# Mutating a minibinder against a RidA family protein

The target is a RidA family protein from Burkholderiales.

Target sequence: MRSVTAAGQEIPGISGAAIVHGDLVLLSGHLPLAEDGSVPATLEGQLEQAFRNLDGTLREAGSAMDGIARMTLYIRGYQPEQLDTVRAVRDRWLKGHAPASALIGVEALFRPDVRVEIDAVAVLRQSSRD

Starting minibinder: GKTEITAKASKLDFDDYVLYDMELDIKNENGEEFIALASAHVDKEDPSKATFTFEKKLSEDEIKAIKKFFAKKFEIPLRLN

Backbone model:
């Protein structure tokens, strides 16, 4: 996977594009459901749980967080003051990996108690050199 | 002033940190009652360096009271004051 960002268009934690070769993993949107079916109350809690769920699906599919080429974060009622929280959680999970990305505020998500959904496209691990 | 706090809380436990996810029922010094959503990211290596995120604008006194409440409730050795 190769990342490209046009000069002067750098944004922390994302790339302008990801160029991929190999088999794609097309992920469903991931919700912040814990194993008991509950969702955390806070935005940060829901982001952490949604990333944990995404990581689990990636591993089962034969990929990983550094295999994500494209990611979209959907946040119900997004406010600009929340950006630091979003970046902090995302950066902890991606650990320097910068996928092509969007952050989108929405009016509603799948359930009334869901504030976050994460959508992604990843690539399969080609060999032990990912 | 005097701020009274009760909480519904849960923990999300990760390899290198614990996230405390809290719904706080607050009665401030003016007698106003409201709900605040807050989270605390507690590093397992250095718990005294917890960081807090609040989803509502709070006074300095309310923030201090919440941190004191948190430190006592979860026995976290935060630096207070």
């Amino acid at each position: 996977m190769r990342s490209v960002t046009a000069a002067g268009q750098e944004i922390p934690g994302i790339s302008g594009a990801a160029i991929v070769h190999g088999d794609l993993v097309l992920l469903s949107g991931h919700l912040p459901l814990a194993e008991d079916g509950s969702v955390p109350a806070t935005l940060e809690g829901q982001l952490e749980q949604a990333f944990r769920n995404l990581d689990g699906t990636l591993r089962e599919a034969g990929s990983a967080m550094d295999g994500i080429a494209r990611m979209t974060l959907y946040i119900r009622g997004y406010q600009p003051e929340q950006l630091d929280t979003v970046r902090a959680v995302r950066d902890r999970w991606l650990k320097g990996h910068a996928p092509a990305s969007a952050l989108i505020g929405v009016e509603a998500l799948f359930r009334p108690d869901v504030r976050v959904e994460i959508d992604a496209v990843a690539v399969l691990r080609q060999s032990s050199r990912d | 002033g005097k701020t009274e706090i009760t909480a519904k809380a849960s923990k999300l436990d990760f390899d290198d940190y614990v996230l405390y996810d809290m719904e706080l029922d607050i009665k401030n010094e003016n007698g106003e009652e409201f709900i605040a959503l807050a989270s605390a990211h507690v590093d397992k290596e250095d718990p005294s360096k917890a960081t807090f995120t609040f989803e509502k604008k709070l006074s300095e006194d309310e923030i201090k009271a919440i941190k004191k409440f948190f430190a006592k409730k979860f026995e976290i050795p935060l630096r207070l004051n």

All structures and outcomes here reflect a model's predictions, and none is a laboratory measurement.

## 1. Position 12

The first mutation is leucine 12 to valine, in the binder's first strand, where the leucine packs against target Pro40 and Gln49. Predicted affinity decreases, so the starting sequence remains the working design. Valine only grazes target Arg52, and is probably too short to reach the leucine's partners.

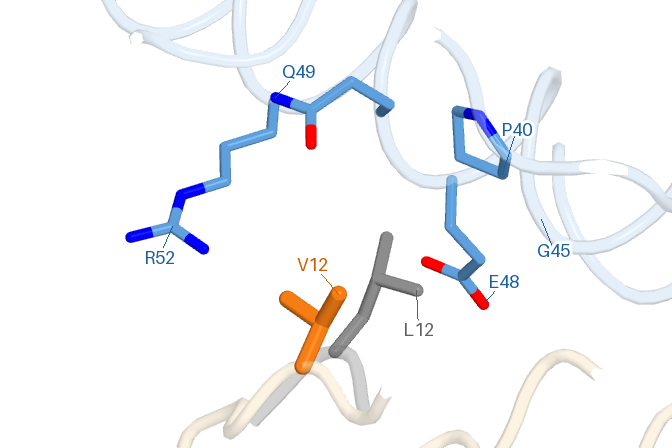
Leucine 12 to valine near target Pro40, Gln49 and Arg52, with the old side chain gray, the new one orange and target residues blue. These views use one predicted model apiece and draw its polar contacts as dashes; only those that persist from model to model count as bonds in the text.

## 2. Positions 12 and 21

This variant combines leucine 12 to tyrosine with aspartate 21 to glutamate. Asp21, in the binder's second strand, lies against the target's Pro40–Ala41–Thr42 loop, hydrogen bonding to Thr42 and to the backbone of Ala41 and Thr42.

The pair is expected to hurt badly, and the model cannot place the binder reliably. Glutamate may overshoot those bonding partners, though the bulky tyrosine could also be responsible.

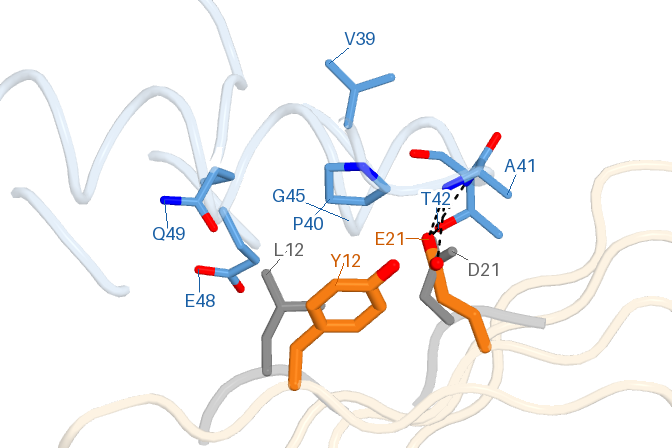
Aspartate 21 to glutamate and leucine 12 to tyrosine, near target Pro40, Ala41, Thr42 and Gln49.

## 3. Position 53

Threonine 53 to histidine alters a fourth-strand residue that just brushes target Glu44 and Thr85. Predicted affinity is about the same, and the mutation is not kept. Histidine only skims target Thr85. Binder His41 gains a hydrogen bond to target Glu44 while some packing elsewhere is lost, changes that may cancel.

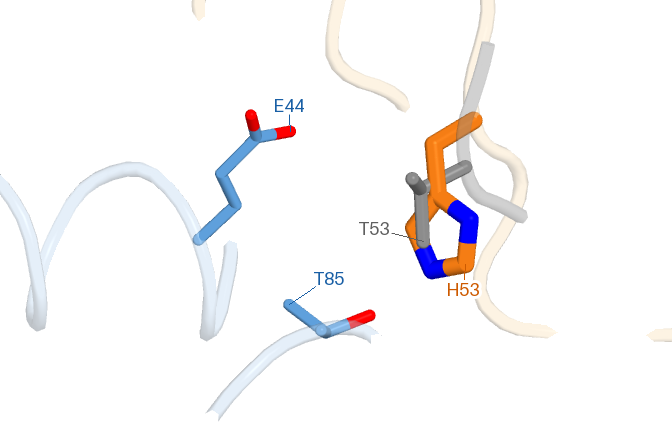
Threonine 53 to histidine beside target Glu44 and Thr85.

## 4. Positions 12, 41 and 55

Leucine 12 to tyrosine is joined by histidine 41 to methionine and glutamate 55 to isoleucine. Binder His41, in the third strand, rests on target Arg92. Binder Glu55 reaches from a loop to pack on target Thr42, hydrogen bond to the Leu43 backbone and form a salt bridge with Arg115.

By the model, this variant is far less likely to bind, and its position is uncertain. Isoleucine cannot make the glutamate's polar bonds, a plausible but unisolated cause.

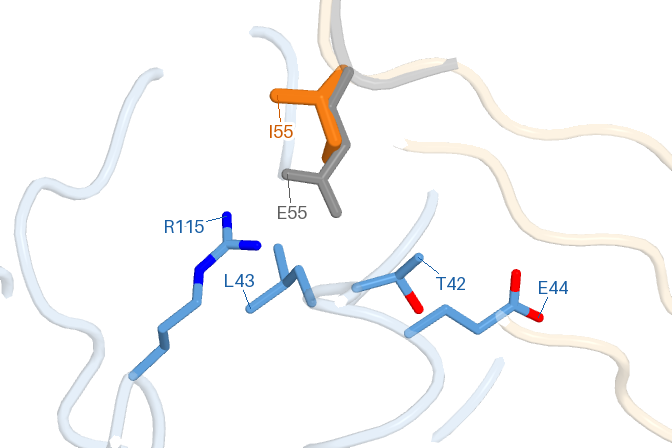
Glutamate 55 to isoleucine, overlaid on the working design's pose, near target Thr42, Leu43 and Arg115.

## 5. Positions 12, 14 and 17

The mutations are leucine 12 to lysine, phenylalanine 14 to leucine and tyrosine 17 to leucine. The binder's loop residue Phe14 covers target Glu48, Arg52 and Trp93. Its second-strand Tyr17 hydrogen bonds to target Glu48 and packs on Glu48 and Arg92.

The set is predicted to be harmless but no improvement, and is left behind. Lys12 hydrogen bonds to target Gln49 but sits near the like charge of Arg52. Leu14 packs on target Glu48 and Arg92, while Leu17 has no steady contact. Leu14 may partly stand in for the tyrosine, and neither aromatic ring seems indispensable.

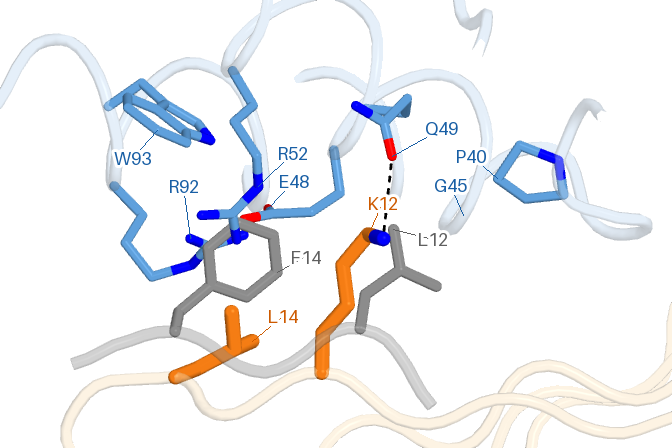
Leucine 12 to lysine and phenylalanine 14 to leucine, near target Glu48, Gln49, Arg52, Arg92 and Trp93.

## 6. Position 41

Histidine 41 to glutamine replaces the ring resting on target Arg92. Predicted affinity hardly moves, and the working design stands. Glutamine hydrogen bonds to target Glu44 instead, perhaps offsetting packing lost here and at binder Phe14, Tyr17 and Ser39.

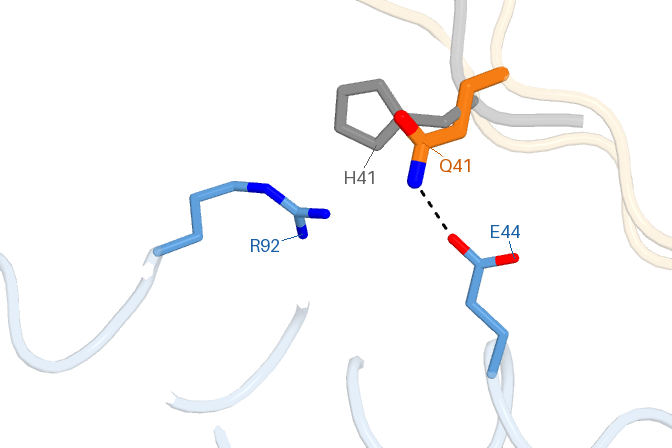
Histidine 41 to glutamine with target Glu44 and Arg92.

## 7. Positions 14, 19 and 55

This variant has phenylalanine 14 to histidine, leucine 19 to tyrosine and glutamate 55 to aspartate. Leu19, in the binder's second strand, packs on Glu44 and Glu48 of a target helix.

Predicted affinity is much lower, and no dependable binding arrangement emerges. Tyrosine might crowd the helix, or aspartate might fall short of target Arg115; this variant cannot distinguish the causes.

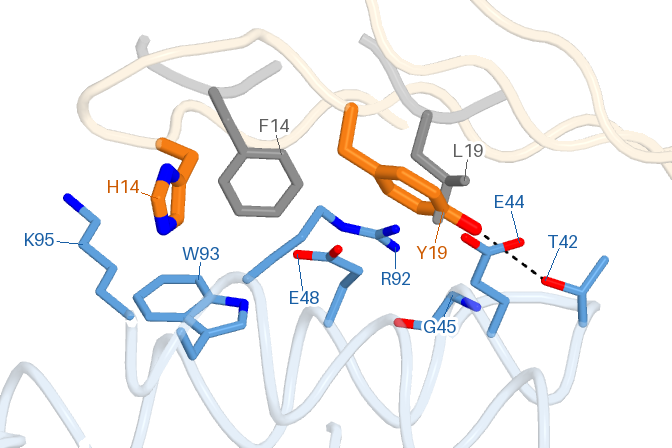
Leucine 19 to tyrosine and phenylalanine 14 to histidine, near target Glu44, Glu48 and Trp93.

## 8. Positions 21, 37 and 55

Aspartate 21 to valine, leucine 37 to threonine and glutamate 55 to methionine all alter residues touching one stretch of the target. Binder Leu37, in the third strand, packs on target Ala41.

Together they are predicted to be very harmful, leaving the binder's placement unresolved. A likely reason is that both carboxylates bonded to this stretch give way to nonpolar groups.

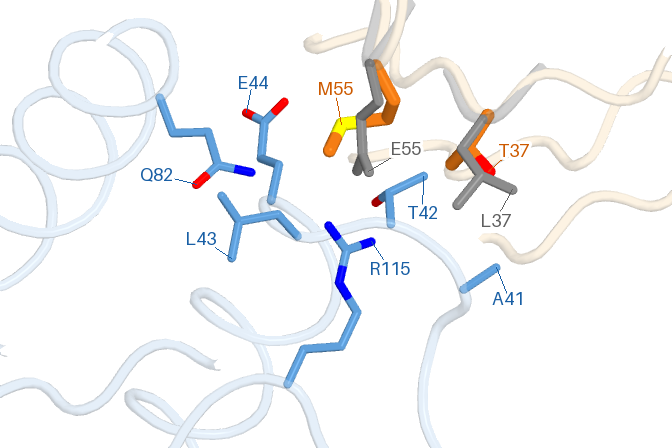
Glutamate 55 to methionine and leucine 37 to threonine, overlaid on the working design's pose, near target Ala41, Thr42 and Arg115.

## 9. Positions 12, 25 and 53

Next come leucine 12 to isoleucine, aspartate 25 to glutamate and threonine 53 to tryptophan. Binder Asp25, in the second strand, has no steady target contact.

The combination is expected to hurt, and the modelled complex is unreliable. Isoleucine branches near the backbone, as valine does, and may fit poorly at target Pro40 and Gln49, but the large tryptophan is another suspect.

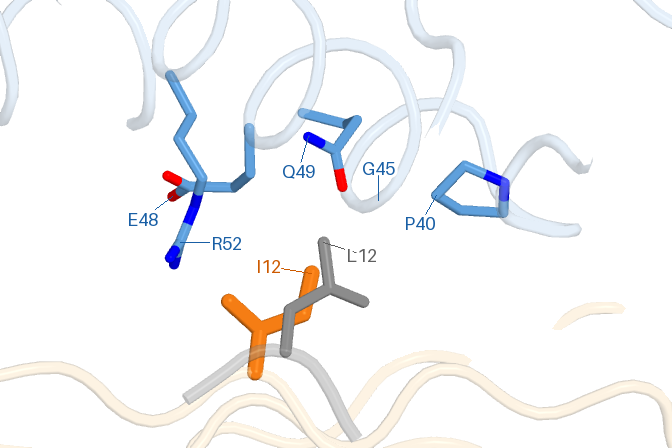
Leucine 12 to isoleucine near target Pro40, Gln49 and Arg52.

## 10. Positions 12, 38 and 55

Leucine 12 to methionine accompanies alanine 38 to methionine and glutamate 55 to arginine. Binder Ala38, in the third strand, lightly touches target Thr42.

Predicted affinity decreases sharply, and the model settles on no convincing pose. Reversing the charge that pairs with target Arg115 could cause repulsion, although the methionines may contribute.

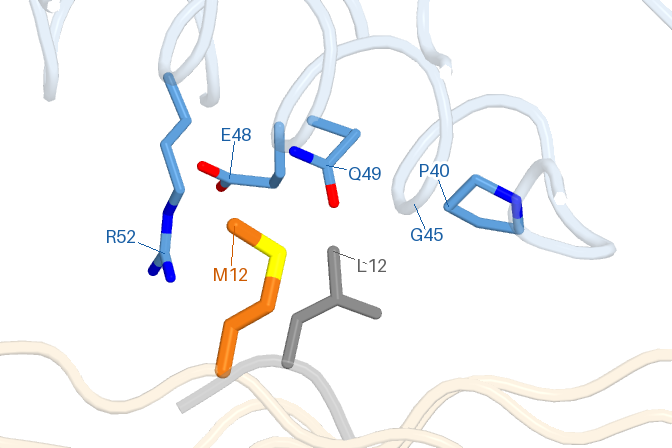
Leucine 12 to methionine near target Pro40, Gln49 and Arg52.

## 11. Positions 34 and 47

The mutations are phenylalanine 34 to tyrosine, in the binder's third strand, and proline 47 to alanine, in a loop. Neither original residue steadily touches the target.

The model makes this variant more likely to bind, and it becomes the working design. The new residues have no steady target contacts either, so the interface does not explain the gain. An effect on the binder's own fold is possible.

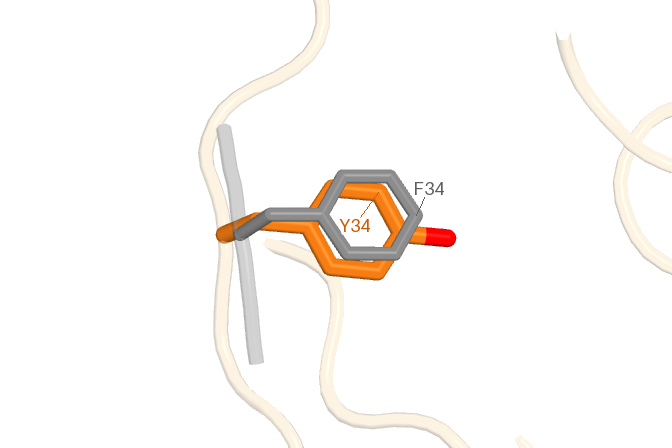
Phenylalanine 34 to tyrosine, with no target residue near enough to be drawn.

## 12. Positions 19, 39 and 55

This variant carries leucine 19 to tyrosine, serine 39 to proline and glutamate 55 to glutamine. Ser39, in the binder's third strand, packs on target Thr42 and Glu44 and hydrogen bonds to the latter.

Predicted affinity is far lower, with no trustworthy pose. Proline lacks the hydroxyl and tends to disrupt strands, glutamine cannot form a salt bridge, and tyrosine adds bulk. Any of these might matter.

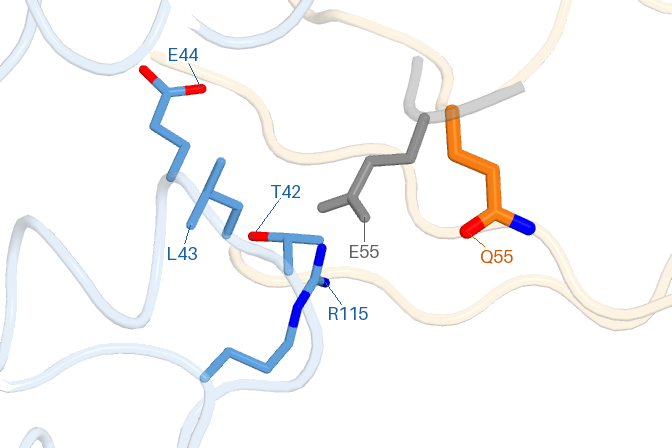
Glutamate 55 to glutamine, overlaid on the working design's pose, near target Thr42, Leu43 and Arg115.

## 13. Position 21

Aspartate 21 to threonine changes only the residue bonded to target Ala41 and Thr42. It is predicted to be harmful and is dropped.

Threonine keeps the loop packing and the bond to the target's Ala41 backbone but loses the bonds to Thr42. Other contacts shift, and binder Tyr17 releases target Glu48. A single hydroxyl probably cannot replace a carboxylate whose two oxygens accept hydrogen bonds.

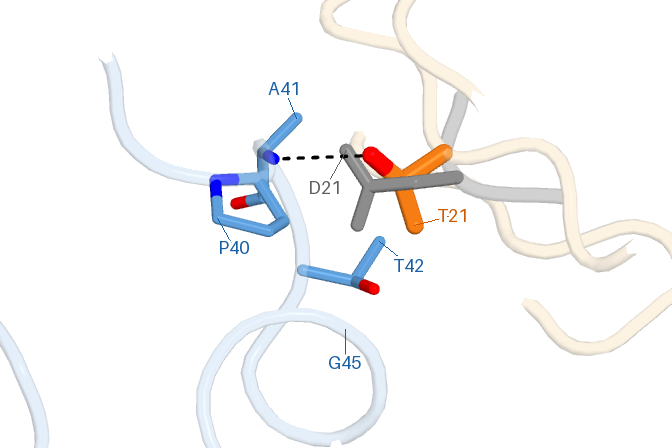
Aspartate 21 to threonine beside target Pro40, Ala41 and Thr42.

## 14. Position 14

Phenylalanine 14 to aspartate replaces the ring lying on target Glu48, Arg52 and Trp93. Predicted affinity increases, and the mutation joins the working design.

Aspartate makes only glancing contact with target Arg52, while binder Leu12 now packs on that arginine. Removing the ring may let Leu12 settle, and the negative charge may suit Arg52, though no salt bridge appears.

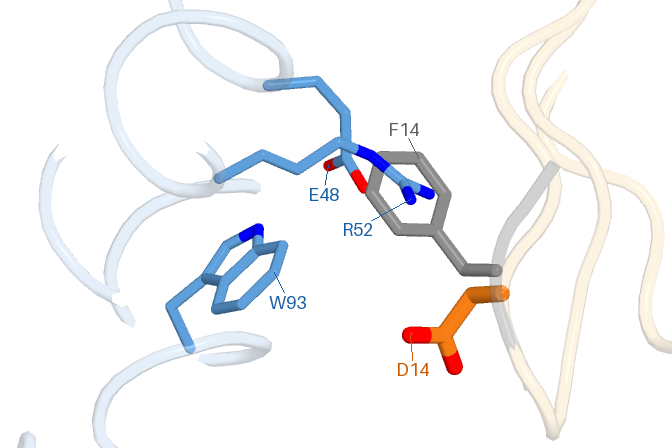
Phenylalanine 14 to aspartate near target Glu48, Arg52 and Trp93.

## 15. Position 41

Histidine 41 to valine puts a small nonpolar group where the ring meets target Arg92. This is expected to hurt greatly, and the binder's placement becomes doubtful. Glutamine was tolerated earlier, so losing a polar group near target Glu44 may matter in this background, but no contacts are available to confirm it.

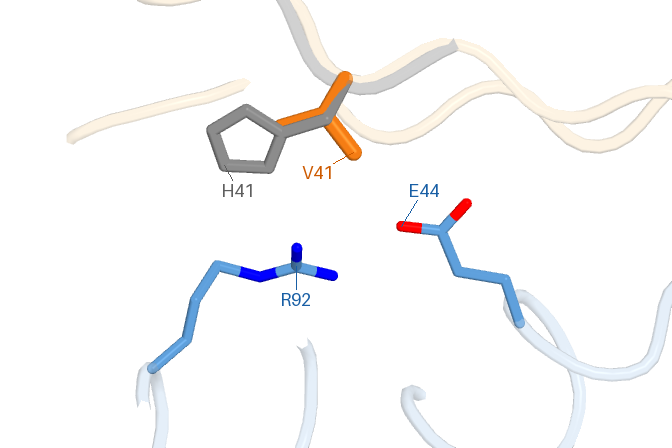
Histidine 41 to valine, overlaid on the working design's pose, with target Glu44 and Arg92.

## 16. Position 55

Glutamate 55 to aspartate, now alone, shortens the side chain that engages target Thr42, Leu43 and Arg115. By the model, the variant is much less likely to bind. Aspartate holds no steady target contact. Because the charge is unchanged, reach appears to be the missing property.

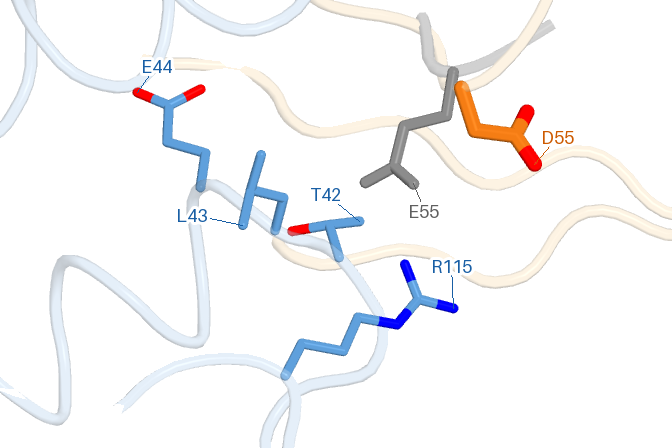
Glutamate 55 to aspartate near target Thr42, Leu43 and Arg115.

## 17. Positions 17, 53 and 55

The mutations are tyrosine 17 to leucine, threonine 53 to valine and glutamate 55 to leucine. In the working design, binder Thr53 now hydrogen bonds to target Glu44, as Tyr17 does to Glu48.

Predicted affinity falls steeply, and the model finds no secure placement. All three side chains lose their ability to hydrogen bond. Leu17 was tolerated in variant 5, so the loss of Glu55 is the stronger suspect.

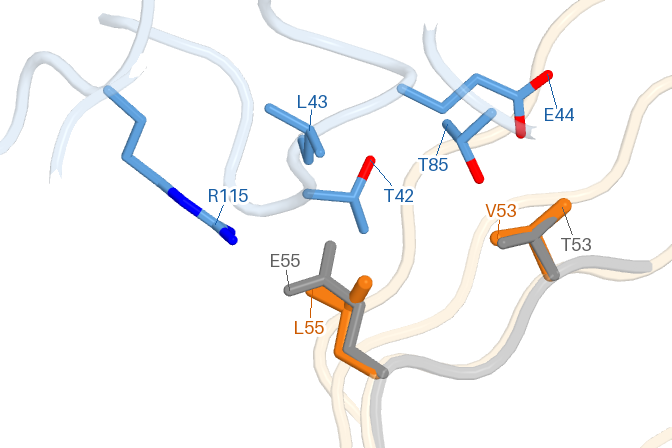
Glutamate 55 to leucine and threonine 53 to valine, overlaid on the working design's pose, near target Glu44, Thr85 and Arg115.

## 18. Positions 36, 41 and 53

This variant combines alanine 36 to valine, histidine 41 to valine and threonine 53 to histidine. Binder Ala36, in the third strand, has no steady target contact, whereas His41 meets target Arg92 and Thr53 bonds to target Glu44.

The set is expected to help and becomes the working design. Val36 still lacks steady contact, and Val41 packs on target Arg92. His53 bonds to target Glu44 and packs on Thr85, while binder Leu12 gains contact with target Gly45. Tried singly, Val41 was predicted to be very harmful and His53 neutral. The benefit may therefore depend on the combination, and no one mutation can be credited.

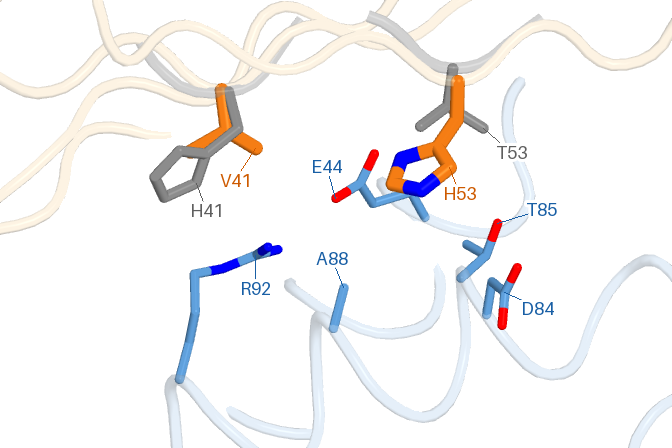
Threonine 53 to histidine and histidine 41 to valine, near target Glu44, Thr85 and Arg92.

## What the predictions favor

Variant 18 is the best design overall, with a confidently modelled interface and far higher predicted affinity than the start. It carries Asp14, Tyr34, Val36, Val41, Ala47 and His53.

Final sequence: GKTEITAKASKLDDDDYVLYDMELDIKNENGEEYIVLASAVVDKEDASKATFHFEKKLSEDEIKAIKKFFAKKFEIPLRLN

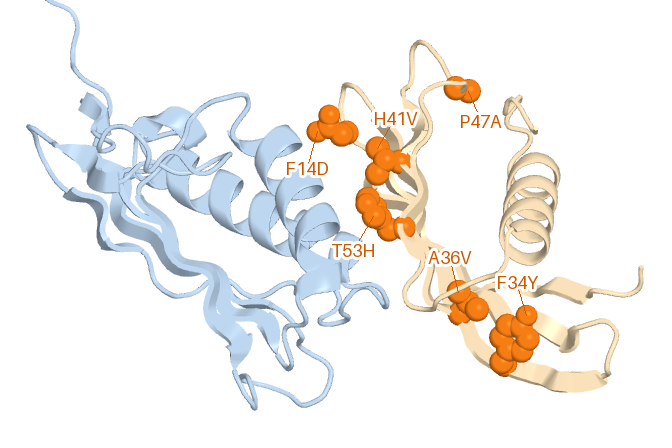
The whole final complex, with the target pale blue, the binder pale orange and side chains that differ from the start as orange spheres.

The predictions favor two carboxylates around the target's Pro40–Leu43 stretch. Binder Asp21 bonds to target Ala41 and Thr42, while binder Glu55 reaches the target's Leu43 backbone and Arg115. Every variant that replaces either fares worse, even when the only mutation is glutamate 55 to aspartate.

Along the target helix from Glu44 to Arg52, the favored design packs Leu12 and Leu19 against the surface. Its Ser39 and His53 bond to target Glu44, its Tyr17 to Glu48, and the backbone of its Asp13 to Arg52, though not all these bonds appear essential. Binder position 14 does better with aspartate than phenylalanine, despite lying near the like charge of target Glu48 in the final model.

The changes to avoid are shortening binder Leu12, altering the reach or charge of Asp21 or Glu55, and introducing Val41 without its accompanying mutations.